A phenylalanine set in a loop, next to a stretch of helix, was the landmark of the site on this target, an ABC transporter permease from Bacillota. The binder was a nanobody (VHH), numbered here sequentially along its chain rather than by an antibody scheme. All structures and binding effects were model predictions, and experiments might show otherwise.

Target sequence: MPKTGDTFITTLKKAHLEWGNYRFTGTRDVIYGEGYLQIPRTDAKRIGIYNSNHSSSVNTFNCNSADGFLSGVTLKASGSMEAGDVYAKQFQGSGNLQIIGAWFSHISAKIGDRVKVTWTSPTEIKIEKL

Starting nanobody: QVQLVESGGGMVQPGGSLRLSCAASGFTFSDYFMSWVRRAPGKGPEWVSVISGDGSIKLYADSVKGRFTISRDNAKNTLYLQMNSLKPEDTALYYCAKLLKAGGGGRPDWGQGTQVTVSS

Each candidate was made from the running best and compared with it. The starting nanobody, which could not be placed reliably on the target, held that role first.

## Candidate 1: L59D, A102Y

Together, L59D in CDR2 and A102Y in CDR3 were expected to hurt binding, and neither was kept. One traded a hydrophobic side chain for a negative charge, and the other enlarged a methyl group to a phenolic ring. Neither design had a dependable pose, so contacts could not explain the result.

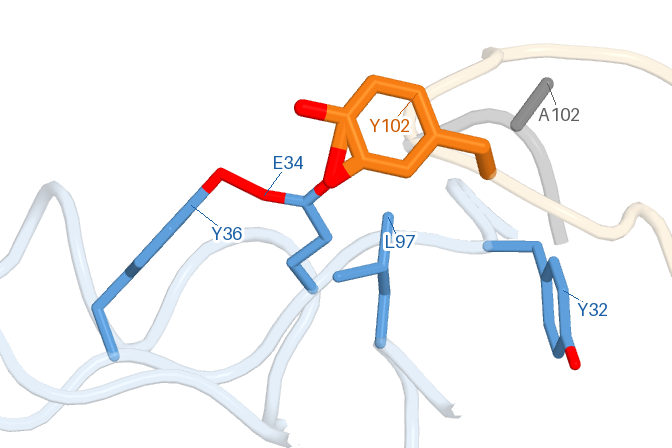
A102Y near target Y32, E34, Y36 and L97, with the old binder overlaid on the new pose, the old side chain gray, the new one orange and target residues blue. These views use one predicted model apiece and draw its polar contacts as dashes; the description keeps to bonds found in a majority of the models.

## Candidate 2: Y32R, I57S, L99I

Changing one residue in each CDR, with Y32R, I57S and L99I, was expected to hurt. CDR1 exchanged a ring for a positive charge, CDR2 lost hydrophobic bulk, and the CDR3 side chain now branched closer to the backbone. Placement remained uncertain, and the start stayed the running best.

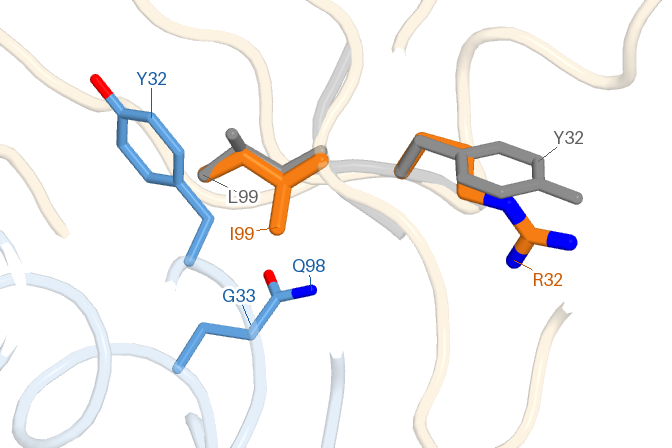
L99I and Y32R near target Y32, G33 and Q98, with the old binder overlaid on the new pose.

## Candidate 3: F33R, G104N

F33R in CDR1 came with G104N in CDR3, a pair expected to hurt and therefore dropped. Arginine put a flexible, charged chain where a flat hydrophobic ring had been, while asparagine allowed less backbone freedom than glycine. No trustworthy interface emerged to show which mattered.

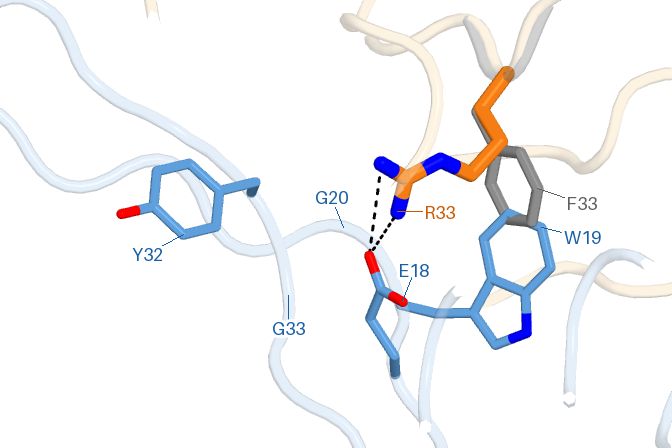
F33R near target E18, W19, Y32 and G33, with the old binder superimposed on the new pose.

## Candidate 4: F33L, L100V, G104R

The combination of F33L, L100V and G104R was expected to hurt relative to the start. The first two shrank hydrophobic side chains in CDR1 and CDR3, and the third added a long, charged one to CDR3. With the pose unresolved, the cause stayed open.

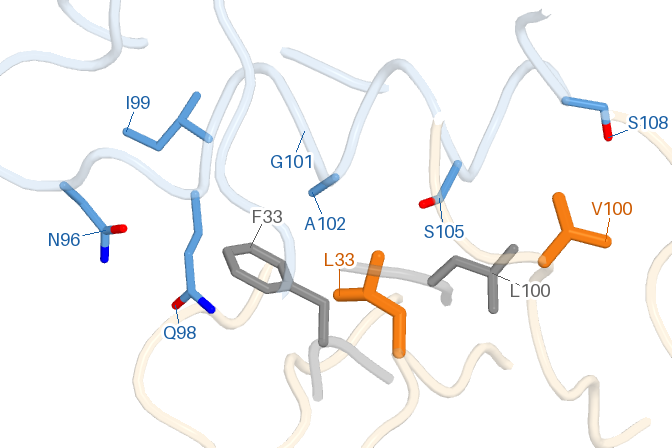
F33L and L100V with target Q98, I99, A102 and S105.

## Candidate 5: V50I, G103L

V50I in CDR2 and G103L in CDR3 were expected to hurt and were set aside. Both added hydrophobic bulk, which generally pays only where a matching surface can bury it. The nanobody still had no settled position from which to judge that fit.

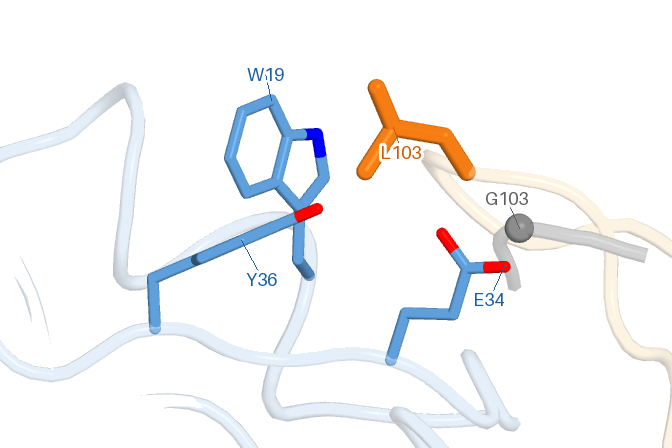
G103L near target W19, E34 and Y36, with the old binder overlaid on the new pose.

## Candidate 6: F33H, G105W

Pairing F33H with G105W was expected to hurt, leaving the running best unchanged. Histidine offered CDR1 a smaller, more polar ring, and tryptophan interrupted the run of glycines in CDR3. The modelled placement was too uncertain to supply a reason.

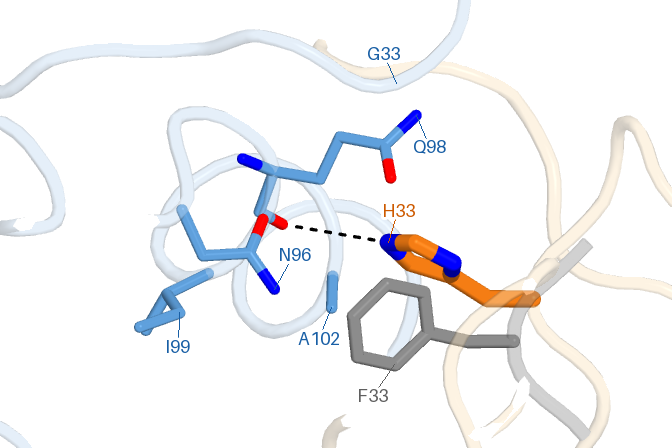
F33H with target G33, N96, Q98, I99 and A102.

## Candidate 7: L59Y, L100T, K101R

This candidate carried L59Y in CDR2 with L100T and K101R in CDR3, and the set was expected to hurt. Both leucines became hydroxyl-bearing residues, while arginine preserved the positive charge. No contacts could be assigned with confidence, and the mutations were discarded.

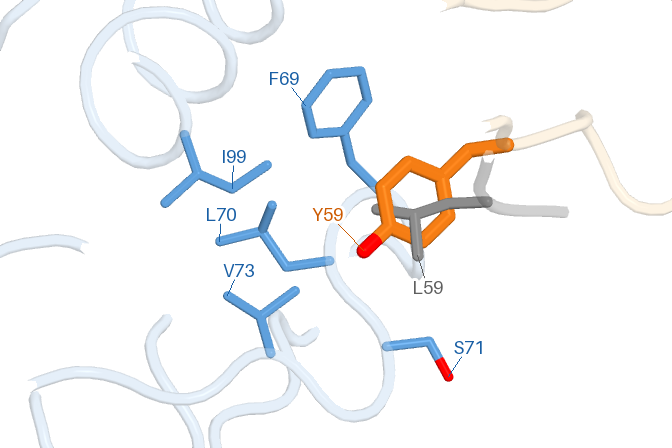
L59Y with target F69, L70, S71, V73 and I99.

## Candidate 8: I57L, L99H, K101V

I57L, L99H and K101V were jointly expected to hurt, so the start remained the running best. The CDR2 mutation only moved a branch point, whereas CDR3 gained a polar ring and lost a lysine's charge. Without a reliable complex, the result had no structural explanation.

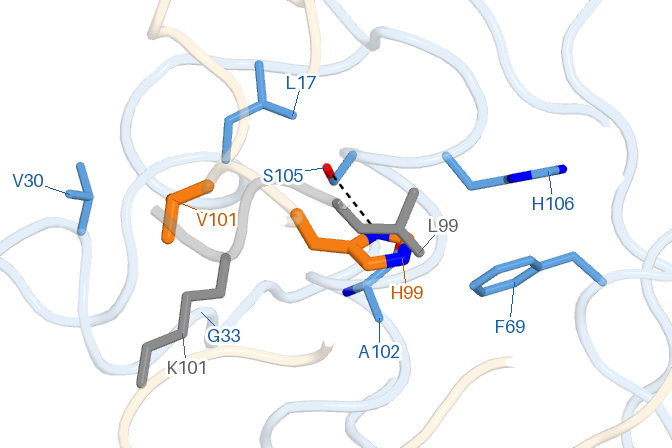
L99H and K101V with target L17, F69, A102, S105 and H106.

## Candidate 9: D31I, G104S

D31I in CDR1 and G104S in CDR3 were expected to help, and this candidate became the running best. The nanobody now took a well-defined pose, with its I31 resting against target Y32. Binder S104 made no consistent contact with the target.

An aliphatic side chain generally suits the face of a tyrosine better than a carboxylate does, which made I31 a plausible contributor. The mutations were not separated, however, and serine might have acted through the shape of CDR3.

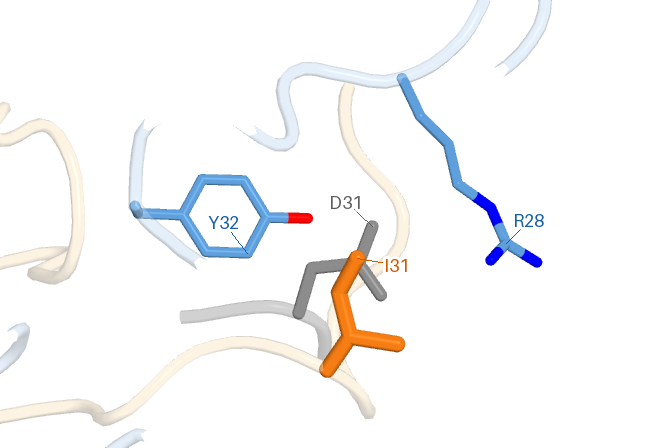
D31I with target R28 and Y32.

## Candidate 10: Y32N, F33W, L100M

Adding Y32N and F33W in CDR1 and L100M in CDR3 was expected to help, and all three were carried forward. Binder F33 had lain against target N96, Q98, I99 and A102. W33 gave up target N96, reached target Y32 and added a hydrogen bond to target Q98, something a phenylalanine side chain has no polar group for.

The other two positions lost contact. Binder N32 only grazed target V30 and Y32, where the tyrosine had leaned on target Y32. Binder M100 kept a backbone hydrogen bond to target S105 but lost leucine's packing against target Q98, G101 and A102. Elsewhere, binder L59 exchanged target V73 for F69, and binder L99 met target S105. The gain could have come from the new ring or from this wider adjustment.

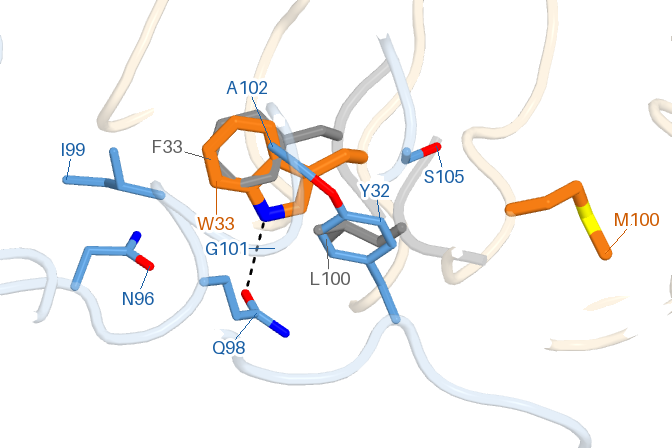
F33W and L100M with target Y32, Q98, I99, A102 and S105.

## Candidate 11: V50W, L59G

Two CDR2 mutations, V50W and L59G, were expected to hurt badly and were not kept. Binder W50 retained valine's contact with target F69 and added a hydrogen bond to that residue's backbone. Glycine, however, had no side chain to replace leucine against target F69 and L70. Binder K65 also lost its hydrogen bond to target S71, and binder L99 left target S105.

Uncovering this hydrophobic loop may have cost more than the new bond returned, although the bulk of tryptophan could also have contributed.

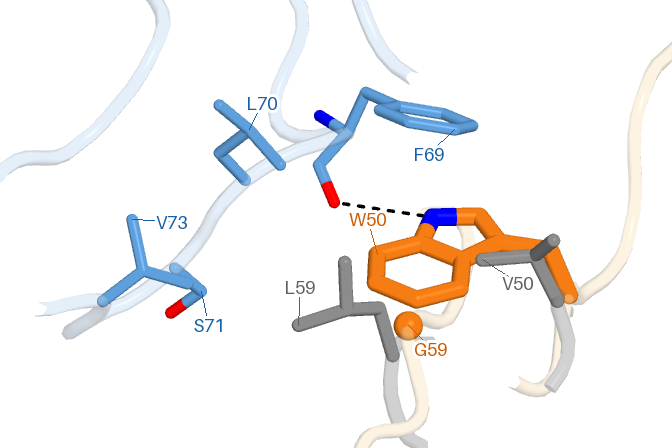
V50W and L59G with target F69, L70, S71 and V73.

## Candidate 12: I57N, K101Y

I57N in CDR2, combined with K101Y in CDR3, was expected to hurt severely. In the running best, binder I57 sat against target N96 and I99, and binder K101 against target N21. The variant could no longer be placed reliably. Polar asparagine was perhaps a poor partner for target I99, but its effect could not be separated from that of the tyrosine.

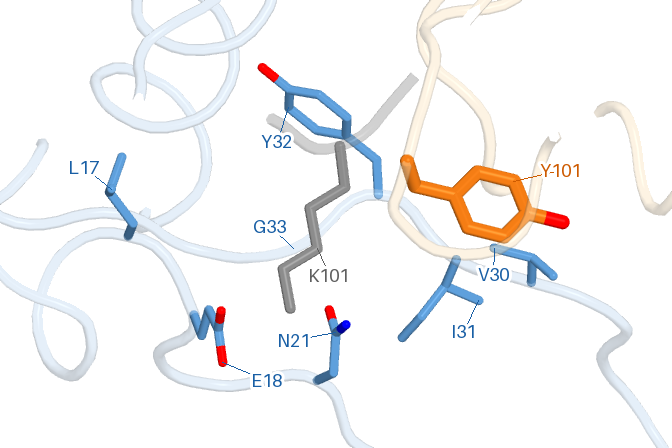
K101Y near target L17, E18, N21 and Y32, with the variant overlaid on the earlier design's pose.

## Candidate 13: S56N, I57L

The neighbouring CDR2 mutations S56N and I57L were expected to hurt greatly, leaving candidate 10 as the running best. Binder S56 had only brushed target N96, beside the contact of binder I57 with target N96 and I99. The variant had no dependable pose to explain the loss. The larger asparagine may have fitted poorly, or leucine may not have suited this particular arrangement of the loops.

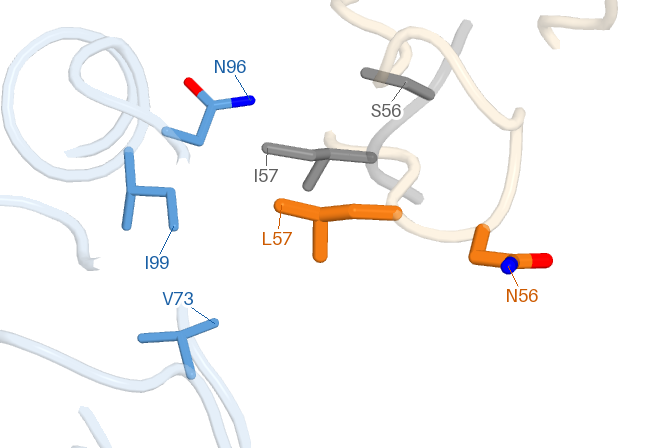
I57L and S56N with target V73, N96 and I99.

## Candidate 14: W33F, I57L, M100P

W33F, I57L and M100P, one in each CDR, were expected to help greatly and gave the new running best. The pose shifted. The restored binder F33 lay against target G33, G101 and A102, whereas tryptophan had covered target Y32, Q98, I99 and A102. Such small target residues can let a flat ring approach the backbone closely.

Binder L57 kept isoleucine's contacts with target N96 and I99 and added Q98. Binder P100 preserved the backbone hydrogen bond to target S105 and reached target S108, perhaps stiffening CDR3 as well. Binder S52 and D54 gained hydrogen bonds to target Q98, and binder I31 gained packing against target Y32. In exchange, binder L59, K65 and L99 lost their links to target L70, S71 and A102, respectively.

No single mutation could take the credit. I57L had appeared in two unfavourable candidates, a reminder that a combination's outcome need not describe each member.

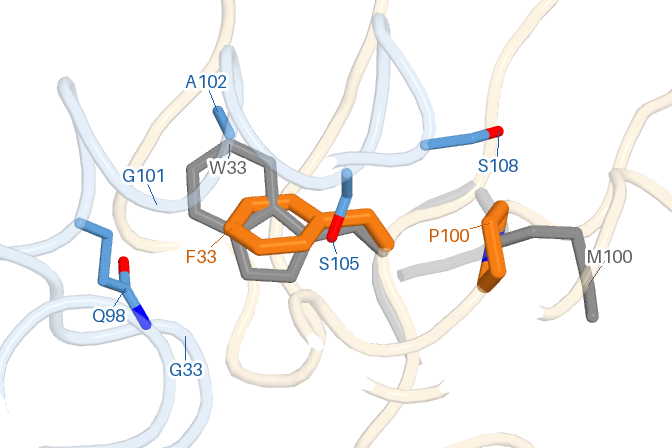
W33F and M100P near target G33, G101, A102, S105 and S108, with the old binder superimposed on the new pose.

## Candidate 15: S52Y, G106Q, P108Y

S52Y in CDR2, with G106Q and P108Y in CDR3, was expected to hurt sharply, and the set was dropped. Binder Y52 pressed against target Q98 in place of serine's hydrogen bond, and the bond from binder D54 disappeared too. Binder A102 also lost target L17.

Binder Q106, like the glycine, only skimmed target S108. Binder Y108 traded proline's faint touch there for packing and a hydrogen bond with target H106. Other gains included a bond from binder K65 to the backbone of target S71, but the disruption around target Q98 may have outweighed them.

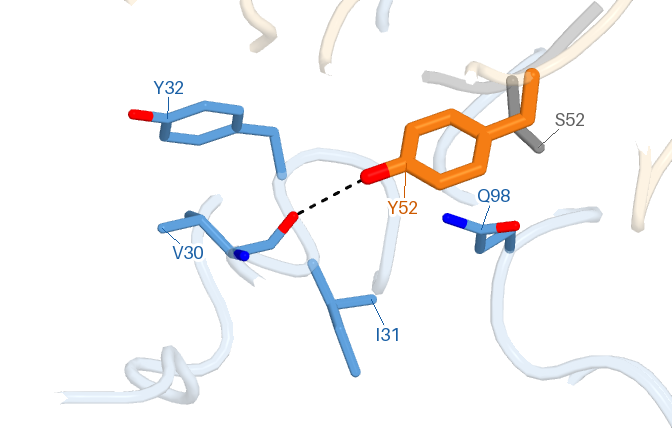
S52Y with target V30, I31, Y32 and Q98.

## Candidate 16: L57F, A102V

Enlarging two hydrophobic residues, through L57F in CDR2 and A102V in CDR3, was expected to hurt. Both kept their old partners: binder F57 added target A102 to N96, Q98 and I99, while binder V102 added target G101 to L17 and F104. New hydrogen bonds ran from the CDR3 backbone to target N21 and A109.

Yet binder D54 lost its bond to target Q98, and binder P100 left target S108. The extra bulk possibly displaced more useful interactions than it created, and neither mutation was retained.

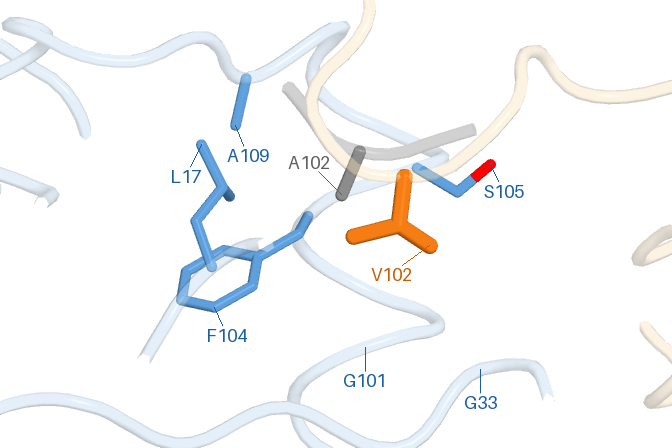
A102V with target L17, G101, F104 and A109.

## Candidate 17: F33S, S52L, A102Q

Taken together, F33S, S52L and A102Q were expected to hurt heavily, and the running best stood. In CDR1, serine left only a glancing contact with target A102 where the ring had been. In CDR2, L52 touched target Q98 without a hydrogen bond, and binder D54 and S56 lost their bonds to it. Binder S56 now bonded to target N96 through its side chain instead of its backbone.

In CDR3, Q102 gave up alanine's packing against target L17 and F104, lay against target G33 and G101, and hydrogen-bonded to target S105 and the backbones of target L17 and E34. These additions apparently could not offset the losses.

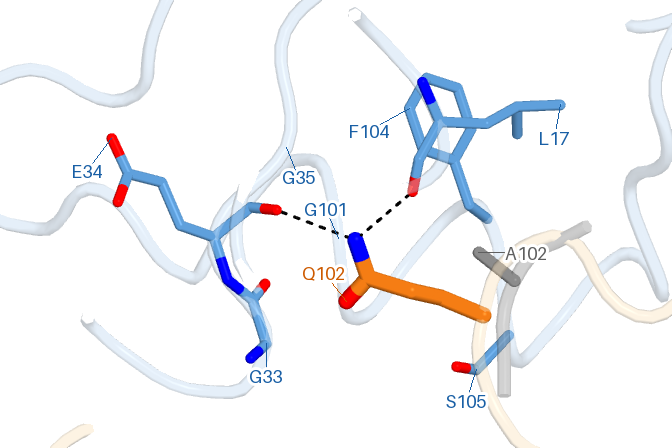
A102Q with target L17, G33, E34, G101 and S105.

## Candidate 18: F33W, S52N

F33W in CDR1 and S52N in CDR2 were expected to hurt by a wide margin and were rejected. Binder F33 had covered target G33, G101 and A102, and binder S52 had bonded to target Q98, but the variant had no reliable placement. Tryptophan had been part of a gain in candidate 10, so it was not unsuitable in every setting. It may have conflicted with the shifted pose, or asparagine may have been too long to replace serine.

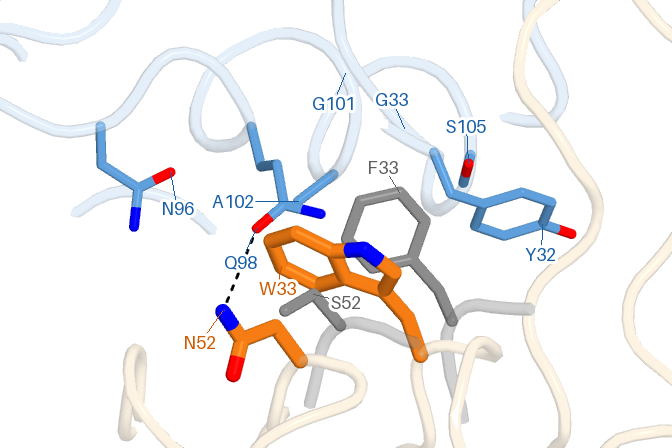
F33W and S52N with target G33, Q98, G101 and A102.

## The overall best design

Candidate 14 was the overall best, with a confidently predicted interface. It differed from the start by D31I, Y32N, I57L, L100P and G104S, which together were expected to help binding greatly.

Final nanobody: QVQLVESGGGMVQPGGSLRLSCAASGFTFSINFMSWVRRAPGKGPEWVSVISGDGSLKLYADSVKGRFTISRDNAKNTLYLQMNSLKPEDTALYYCAKLPKAGSGGRPDWGQGTQVTVSS

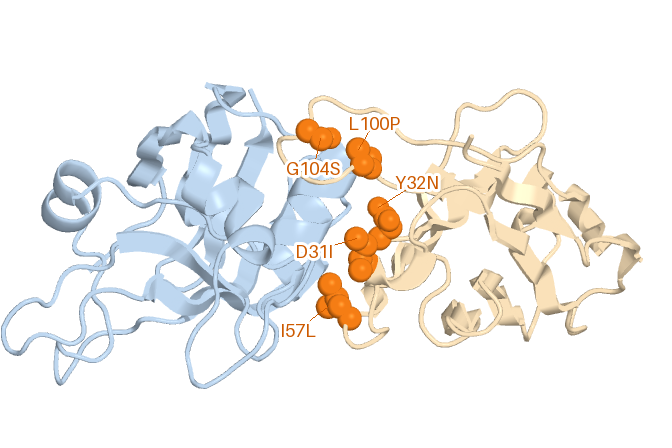
The whole final complex, with the target pale blue, the binder pale orange and side chains that differ from the start as orange spheres.

## What the predictions favoured

The predictions favoured short polar side chains around target Q98, whose amide can both donate and accept hydrogen bonds. Binder S52, D54 and S56 filled that role, with L57 packed alongside. Hydrophobic contacts completed the site: binder I31 against target Y32, binder F33 over target G33, G101 and A102, and binder V50, L59 and framework W47 around target F69.

In CDR3, the favoured arrangement set L99 and P100 along target S105 and S108, kept a small alanine at position 102 against target L17 and F104, and joined the backbones of binder G103 and target A109.

The predictions argued against enlarging binder S52 or A102, stripping the side chain from position 59, or making position 33 or 57 polar, though each was tried only alongside other mutations. Above all, they disfavoured designs that gained contacts elsewhere while giving up hydrogen bonds to target Q98.